The target is a SnoaL-like domain-containing protein from the fungus Pseudocercospora, possibly one domain of a longer chain; SnoaL-like domains share a compact fold in which helices pack against a curved sheet.

Target sequence: MLTANPIHQVEIARQDSSIKPVLPLTDALDGLSAEGQIRGIMDSLIFVINNRVFDRASLPWTRFVPDFQAGTNIALPIRNSREVFDMFQTVAAACPDYKVTLSHAQILVDEEAGSAKVSWKGESVGLFPGITIPNIGVTEFERIDGRWWVSRSDDIRGQGDYPHVADLTYLQAWSPGVD

The site combines three neighboring strands (His104 to Glu123, Ile133 to Val138, and Asp154 to Ile156), the loops at Asn73–Ile74, Leu127–Thr132 and Arg157–Gln159, and a C-terminal stretch with Asp167, Leu171 and Trp174. It offers greasy side chains, exposed backbone and scattered charges, among them Lys117, Lys121, Asp154 and Asp167. The binder is a 94-residue minibinder that meets this surface with two helices.

Starting binder sequence: MSRRRRERRERLEEKIEGLEEILEEIEENIEKLEDSDDEELRRLVAEFLMDIIEDAREFLRYFAEENDDFDDDEVERFERRFDEIWERLQELRD

In silico complex, binder last:
């Protein structure tokens, strides 16, 4: 009569302790070296922002740890992967011409620690008319069960996260198509 | 010169070059703003770029701590350039 099975709860808890994210299918980065996976994550991030392909079930978002953090010295820190997804989606919607590029990235992998850092330089356009905003930062990665994941990012603009995100009204006022 | 020493030097030069390019782009923006007759645009962009300069100081400190080869005189030179850019941005803001 009592068929409630605590094994399902225990198995879920045991899987949680393994720190092995469950993905429904393999992705294009599986089988690549640490450096290859990291480059693929960074390239896919730039691609989805610039092409407005915001889908949390696709790369790069499926390679962000759930407790991803972005450091800030001015605004509330980004505390999870959903918040970073939402931030980029909001900026991209408010600024139709917003685009980002990376011109340099240096990857340093510590295979024994299962950690990596990427020091990068980039630029964005489309926040202000005729202005190119430079950016540099450091993005950190962790290896979890053979896969590399974004765990933290601090950039010049991202340390404040776009300290103007709460004041996007001004950015929208510069958008074309106003009567 | 050994290959390892050459590769380390090249990596350090790339990191410095990236920061210098950032500052050059900010200086180009300052020149565009100085030519603009839109006072509100000048103020808002200057405030944005000032935040970037503050973050660049933190990035330089992080970078210098991670690279013992980075000369303290180079840090001071960058800090003076940050101060000069900051003053120009303050004037554009007000």
């Amino acid at each position: 009569m009592l068929t409630a099975n605590p094994i399902h709860q225990v198995e879920i808890a045991r899987q949680d302790s393994s720190i092995k994210p469950v993905l429904p299918l393999t992705d294009a980065l599986d089988g690549l070296s640490a450096e290859g996976q990291i480059r693929g994550i960074m390239d896919s991030l730039i691609f989805v922002i610039n092409n407005r392909v915001f889908d949390r079930a696709s790369l790069p978002w499926t390679r962000f740890v759930p407790d991803f953090q972005a450091g800030t010295n001015i605004a509330l820190p980004i505390r999870n992967s959903r918040e970073v997804f939402d931030m980029f989606q909001t900026v991209a919607a408010a600024c139709p011409d917003y685009k980002v590029t990376l011109s340099h990235a240096q990857i340093l992998v510590d295979e024994e620690a299962g950690s990596a850092k990427v020091s990068w330089k980039g630029e964005s356009v489309g926040l202000f008319p005729g202005i190119t905003i430079p950016n540099i930062g450091v993005t950190e990665f962790e290896r979890i069960d053979g896969r590399w994941w974004v765990s933290r990012s601090d950039d010049i603009r991202g340390q404040g996260d776009y300290p103007h995100v709460a004041d996007l009204t001004y950015l929208q006022a510069w958008s074309p198509g106003v009567d | 010169m050994s290959r390892r020493r050459r590769e380390r030097r090249e990596r350090l030069e790339e990191k410095i070059e990236g920061l210098e390019e950032i500052l050059e782009e900010i200086e180009e923006n300052i020149e565009k703003l100085e030519d603009s007759d839109d006072e509100e645009l000048r103020r808002l962009v200057a405030e944005f770029l000032m935040d970037i300069i503050e973050d660049a100081r933190e990035f330089l400190r992080y970078f210098a701590e991670e690279n013992d080869d980075f000369d303290d005189d180079e840090v001071e030179r960058f800090e003076r350039r940050f101060d000069e850019i900051w003053e120009r941005l303050q004037e554009l803001r007000d």

Every structure and outcome here is computed; no binder has been made or tested, so the effects on binding are predictions.

The first mutant carries Asp55→Glu, on helix 2. In the starting design, the parent here, Asp55 lies against the target's Ile156 and Gln159. Relative to the parent, the mutation makes a better binder of the target, by prediction, and becomes the new parent. Glu55 keeps Ile156 and its side chain hydrogen-bonds to the backbone of Arg157 and Gly158. The longer acid probably helps by reaching that backbone, although the whole pose also shifts.

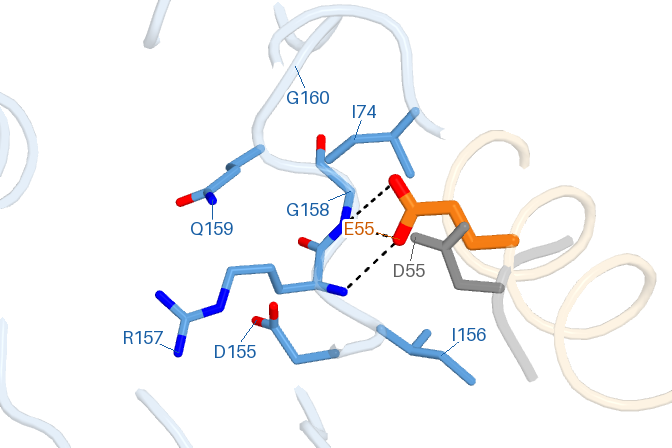
Asp55→Glu with target residues Ile156, Arg157, Gly158 and Gln159; the old side chain is gray, the new one orange and the target's residues blue. The close-ups each come from a single predicted structure, whose polar contacts are dashed; only those that persist from model to model count as bonds in the text.

The next mutation is Ile22→Phe, on helix 1, where Ile22 rests against the target's Pro134, Asn135 and Ile136. For this mutant the predicted affinity shows a large gain, and Phe22 is carried forward. The ring keeps all three contacts and adds Ile156 on the neighboring strand. A likely reason is size: the larger nonpolar side chain covers more of a greasy patch.

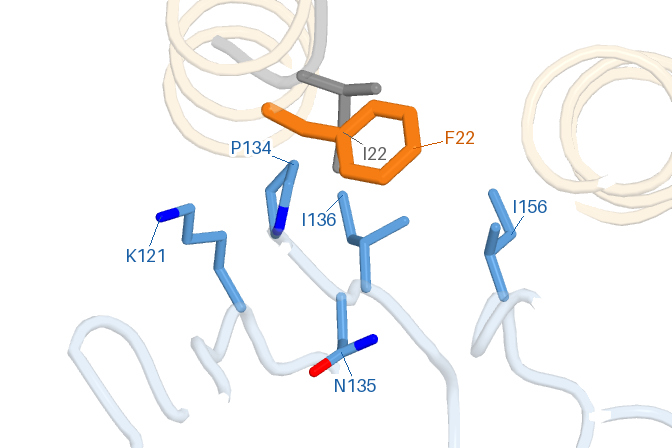
Ile22→Phe beside target residues Pro134, Asn135, Ile136 and Ile156.

Two mutations now come together, Glu25→Asp on helix 1 and Ile52→Phe on helix 2. Glu25 forms a salt bridge with the target's Lys121 and touches Pro134 and Glu123, whose like charge is close by; Ile52 sits on Ile156 and Gly158. The verdict on the pair is strongly reduced binding, as predicted, and the parent stays. Asp25 keeps the salt bridge but no longer touches Glu123, while Phe52 gains Ile133 and Arg157. Elsewhere, the binder's Glu21 loses a hydrogen bond to His104. These contacts don't account for so large a drop, and the two mutations cannot be separated.

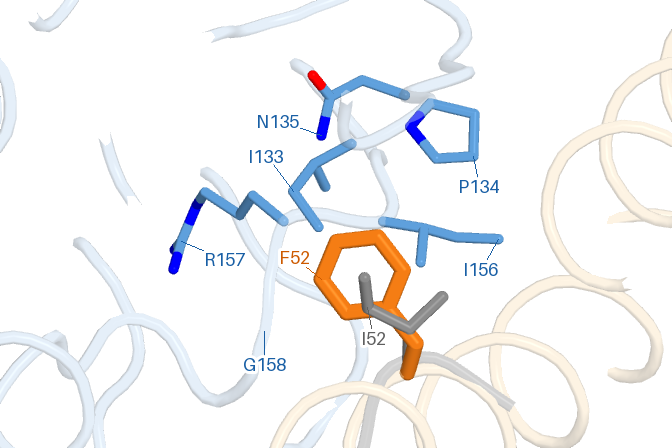
Ile52→Phe with target residues Ile133, Ile156, Arg157 and Gly158.

Another double mutant combines Gly18→Asp on helix 1 with Leu44→Arg on helix 2. Gly18 only grazes the target's His104, Lys121 and Ile136, and Leu44 leans on Tyr170. It seems that the pair, when placed in the parent, is favorable to predicted binding, and both mutations are kept. Asp18 hydrogen-bonds to His104 and lies against Lys121; Arg44 reaches Asp167 and Leu171. Placing a positive charge near Asp167 may help, but the gain belongs to the pair.

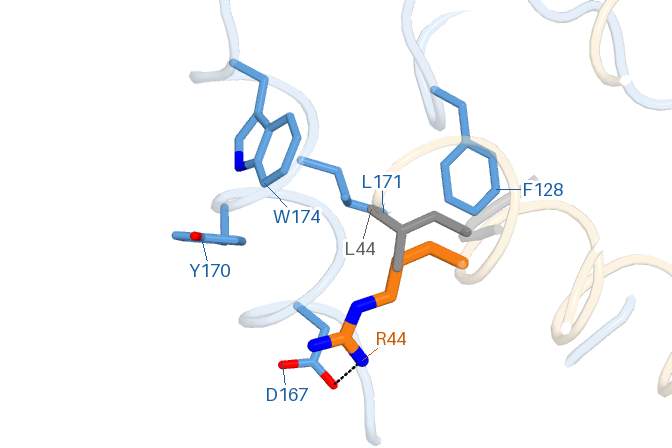
Leu44→Arg with target residues Asp167, Tyr170 and Leu171.

Ala56→Asp follows, on helix 2, where Ala56 has only a faint contact with the target's Ile156. This mutant is predicted to bind the target less tightly than the parent, which is retained. Asp56 makes only slight contact with Ile136 and Gln159, and the binder's Phe22 loses its touch on Ile156. An acid is probably a poor fit beside these isoleucines.

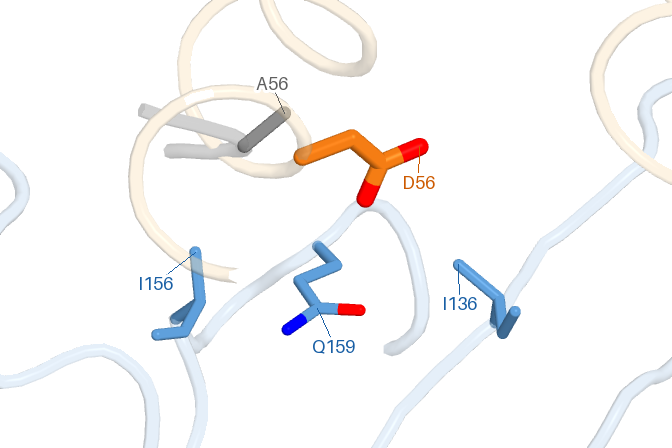
Ala56→Asp near target residues Ile136, Ile156 and Gln159.

Leu41→Tyr changes a helix 2 residue that covers the target's Phe128. Relative to the parent, it makes an equivalent binder of the target, by prediction, and is not carried forward. The Tyr41 side chain hydrogen-bonds to the backbone of Pro129 and touches Pro129 and Trp174, but contact with Phe128 goes, as does a salt bridge between the binder's Glu66 and Lys117. The new contacts may simply offset the lost ones.

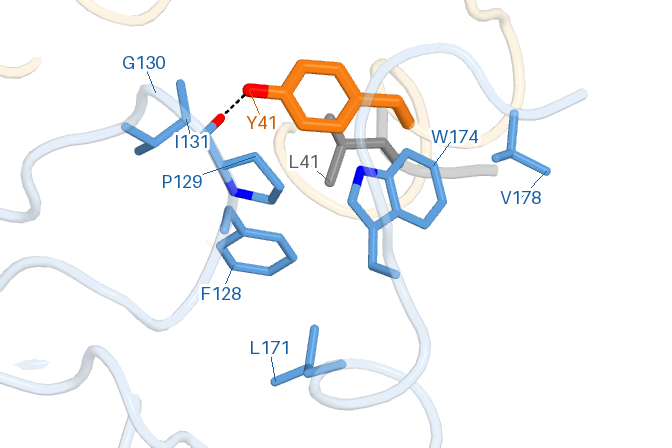
Leu41→Tyr with target residues Phe128, Pro129 and Trp174.

The next mutant pairs Arg44→Lys with Phe59→Asp, both on helix 2. Arg44 contacts the target's Asp167 and Leu171; Phe59 covers Ile136, Gly137, Val138 and Ile156. For the pair, the predicted affinity shows a loss, and the parent stands. Lys44 merely brushes Phe128, and Asp59 retains only Ile156. Swapping an aromatic ring for a small acid on a largely nonpolar surface is a plausible cause, but Lys44 may contribute too.

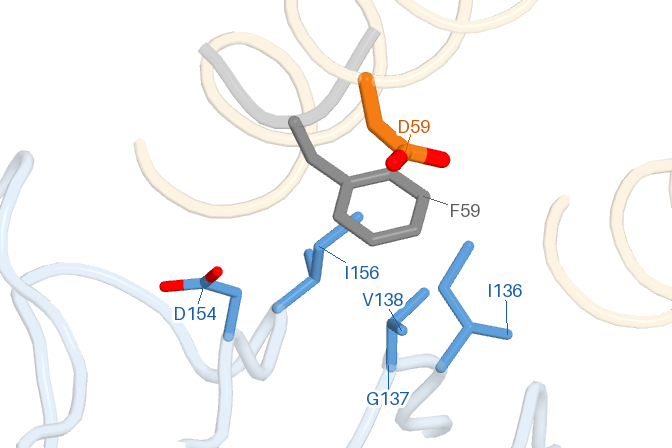
Phe59→Asp with target residues Ile136, Gly137, Val138 and Ile156.

Phe48→Leu trims a central helix 2 side chain that touches the target's Leu127, Phe128, Ile133, Gly158 and Gln159. The verdict on this mutation is unchanged binding, as predicted, so Phe48 remains. Leu48 holds on to Phe128, Ile133 and Gly158, gives up Leu127 and Gln159, and picks up His164. Leucine is probably still large and greasy enough to fill most of the same space.

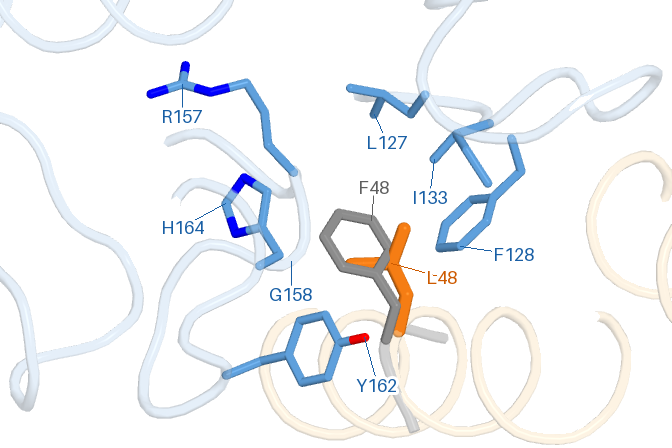
Phe48→Leu among target residues Leu127, Phe128, Ile133, Gly158 and His164.

Phe22→Met and Glu55→Lys are then tried together. Phe22 covers the target's Pro134, Asn135, Ile136 and Ile156; Glu55 touches Ile74, Ile156 and Gly158 and hydrogen-bonds to the backbone of Arg157 and Gly158. It seems that the pair, when placed in the parent, is unfavorable to predicted binding, and neither is kept. Met22 retains only Pro134 and Ile136, and Lys55 has weak contacts with no hydrogen bond. Losing those backbone bonds may matter, but the shares of the two mutations are unknown.

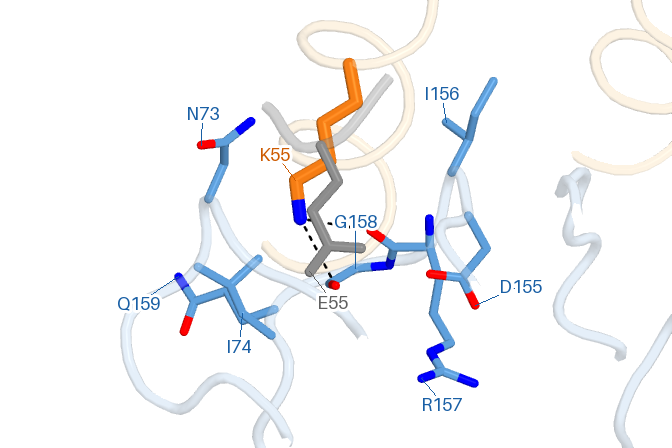
Glu55→Lys with target residues Ile74, Ile156, Arg157 and Gly158.

Tyr62→His lies near the far end of the helix 2 contact, where Tyr62 rests on the target's Asp154. This mutant is predicted to bind the target about as tightly as the parent, which is unchanged. His62 hardly meets Asp154, while the binder's Lys15 gains hydrogen bonds to the backbone of Trp120 and Gly137. The tyrosine's single contact probably contributes little.

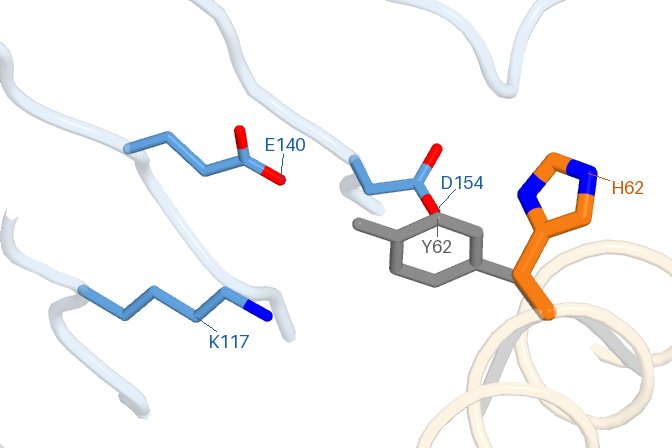
Tyr62→His beside target residue Asp154.

Asp18→Asn tests the acid on helix 1 that hydrogen-bonds to the target's His104 and lies against Lys121. Relative to the parent, it makes an equivalent binder, by prediction, and Asp18 stays. Asn18 still touches both residues but lacks the hydrogen bond. Neither that bond nor the negative charge appears decisive here.

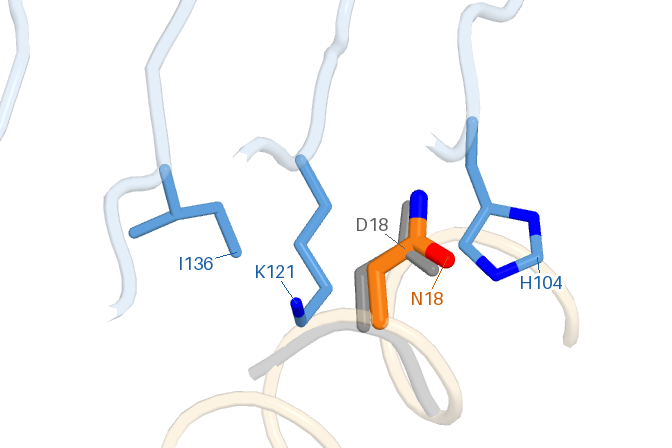
Asp18→Asn with target residues His104 and Lys121.

Tyr62→Arg returns to the position facing the target's Asp154. The predicted affinity of this mutant is at parity, and the parent keeps Tyr62. Arg62 forms a salt bridge with Asp154 and its side chain hydrogen-bonds to the backbone of Gly71, but it also sits near the like charge of Arg152. That repulsion may cancel part of the benefit.

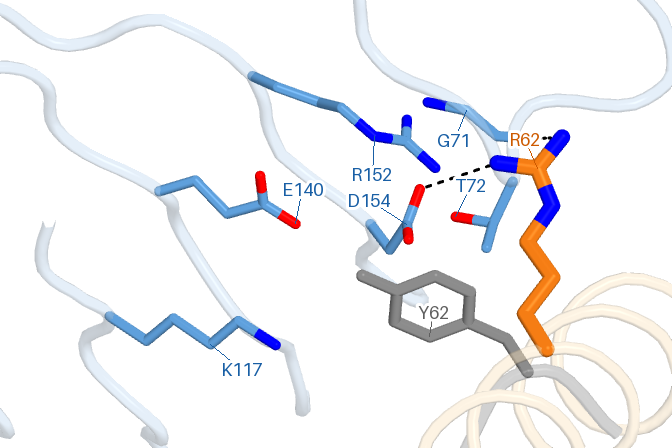
Tyr62→Arg with target residues Gly71, Arg152 and Asp154.

Glu40→Ile is at the start of helix 2, where Glu40 lies against the target's Trp174. The verdict on this mutation is unchanged binding, as predicted, and it is not adopted. Ile40 leaves Trp174 and only skims Tyr170. The position is probably too marginal for its side chain to matter much.

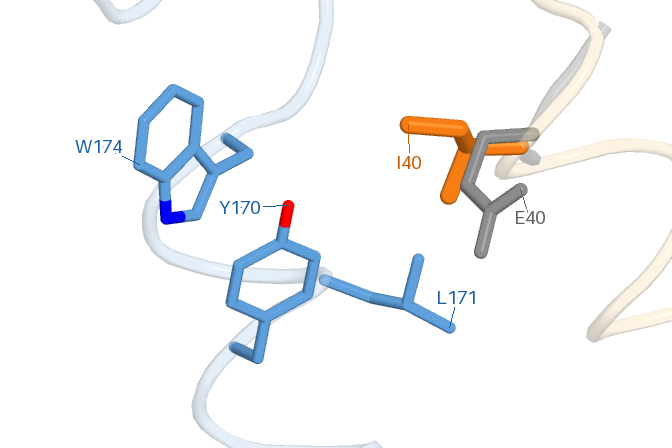
Glu40→Ile near target residues Tyr170 and Trp174.

Glu55→Asn revisits the residue whose side chain hydrogen-bonds to the backbone of the target's Arg157 and Gly158. It seems that this mutation, when placed in the parent, is inconsequential for predicted binding, and Glu55 stays. Asn55 hydrogen-bonds to the backbone of Ile156 instead. One polar link to the backbone may stand in for another.

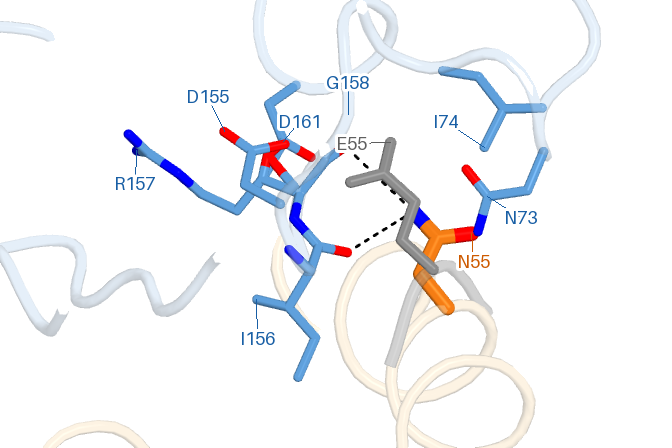
Glu55→Asn with target residues Ile156, Arg157 and Gly158.

Lys15→Thr alters a helix 1 residue that rests on the target's Ser119. This mutant is predicted to bind the target about as tightly as the parent, and Lys15 is retained. Thr15 hydrogen-bonds to Gln106, but the binder's Glu14 loses its own hydrogen bond to that residue. The exchange looks roughly even.

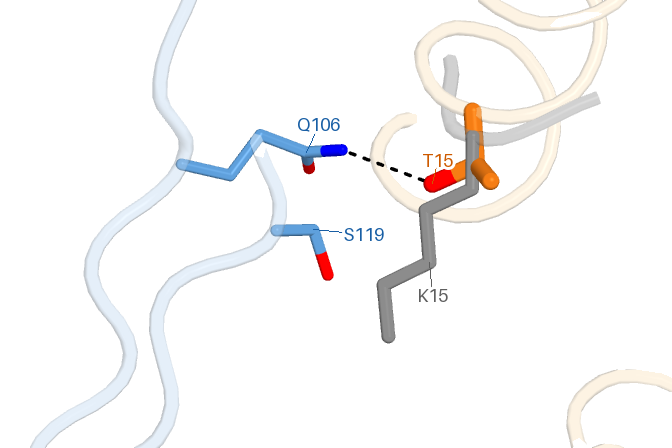
Lys15→Thr with target residues Gln106 and Ser119.

The best design overall combines Asp18, Phe22, Arg44 and Glu55, and is predicted to bind far better than the starting one.

Final binder sequence: MSRRRRERRERLEEKIEDLEEFLEEIEENIEKLEDSDDEELRRRVAEFLMDIIEEAREFLRYFAEENDDFDDDEVERFERRFDEIWERLQELRD

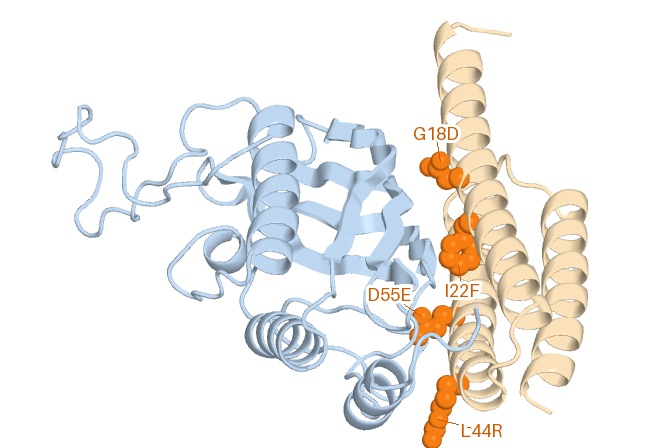
The whole final complex, with the target pale blue, the binder pale orange and the side chains that differ from the start shown as orange spheres.

What the predictions favor is a greasy core framed by polar contacts. Position 22 carries the clearest lesson: a large aromatic side chain over Pro134, Ile136 and Ile156 is preferred to isoleucine, and methionine appears only in a losing pair. Position 48 needs nonpolar bulk, with phenylalanine and leucine equivalent. Phe59 is probably worth keeping, though its one replacement was tested alongside Lys44. At position 55, the side chains that hydrogen-bond to the backbone of residues 156 to 158, glutamate and asparagine, do well; shorter aspartate does worse, and lysine is doubtful. Arginine at 44, near Asp167, is a reasonable choice, but its benefit is never isolated. Position 18 accepts aspartate or asparagine, while positions 15, 40, 41 and 62 tolerate the changes tried and offer room to adjust other properties. The predictions warn against an acid at 56, beside Ile136 and Ile156, and against combining Asp25 with Phe52, whichever of the two is to blame.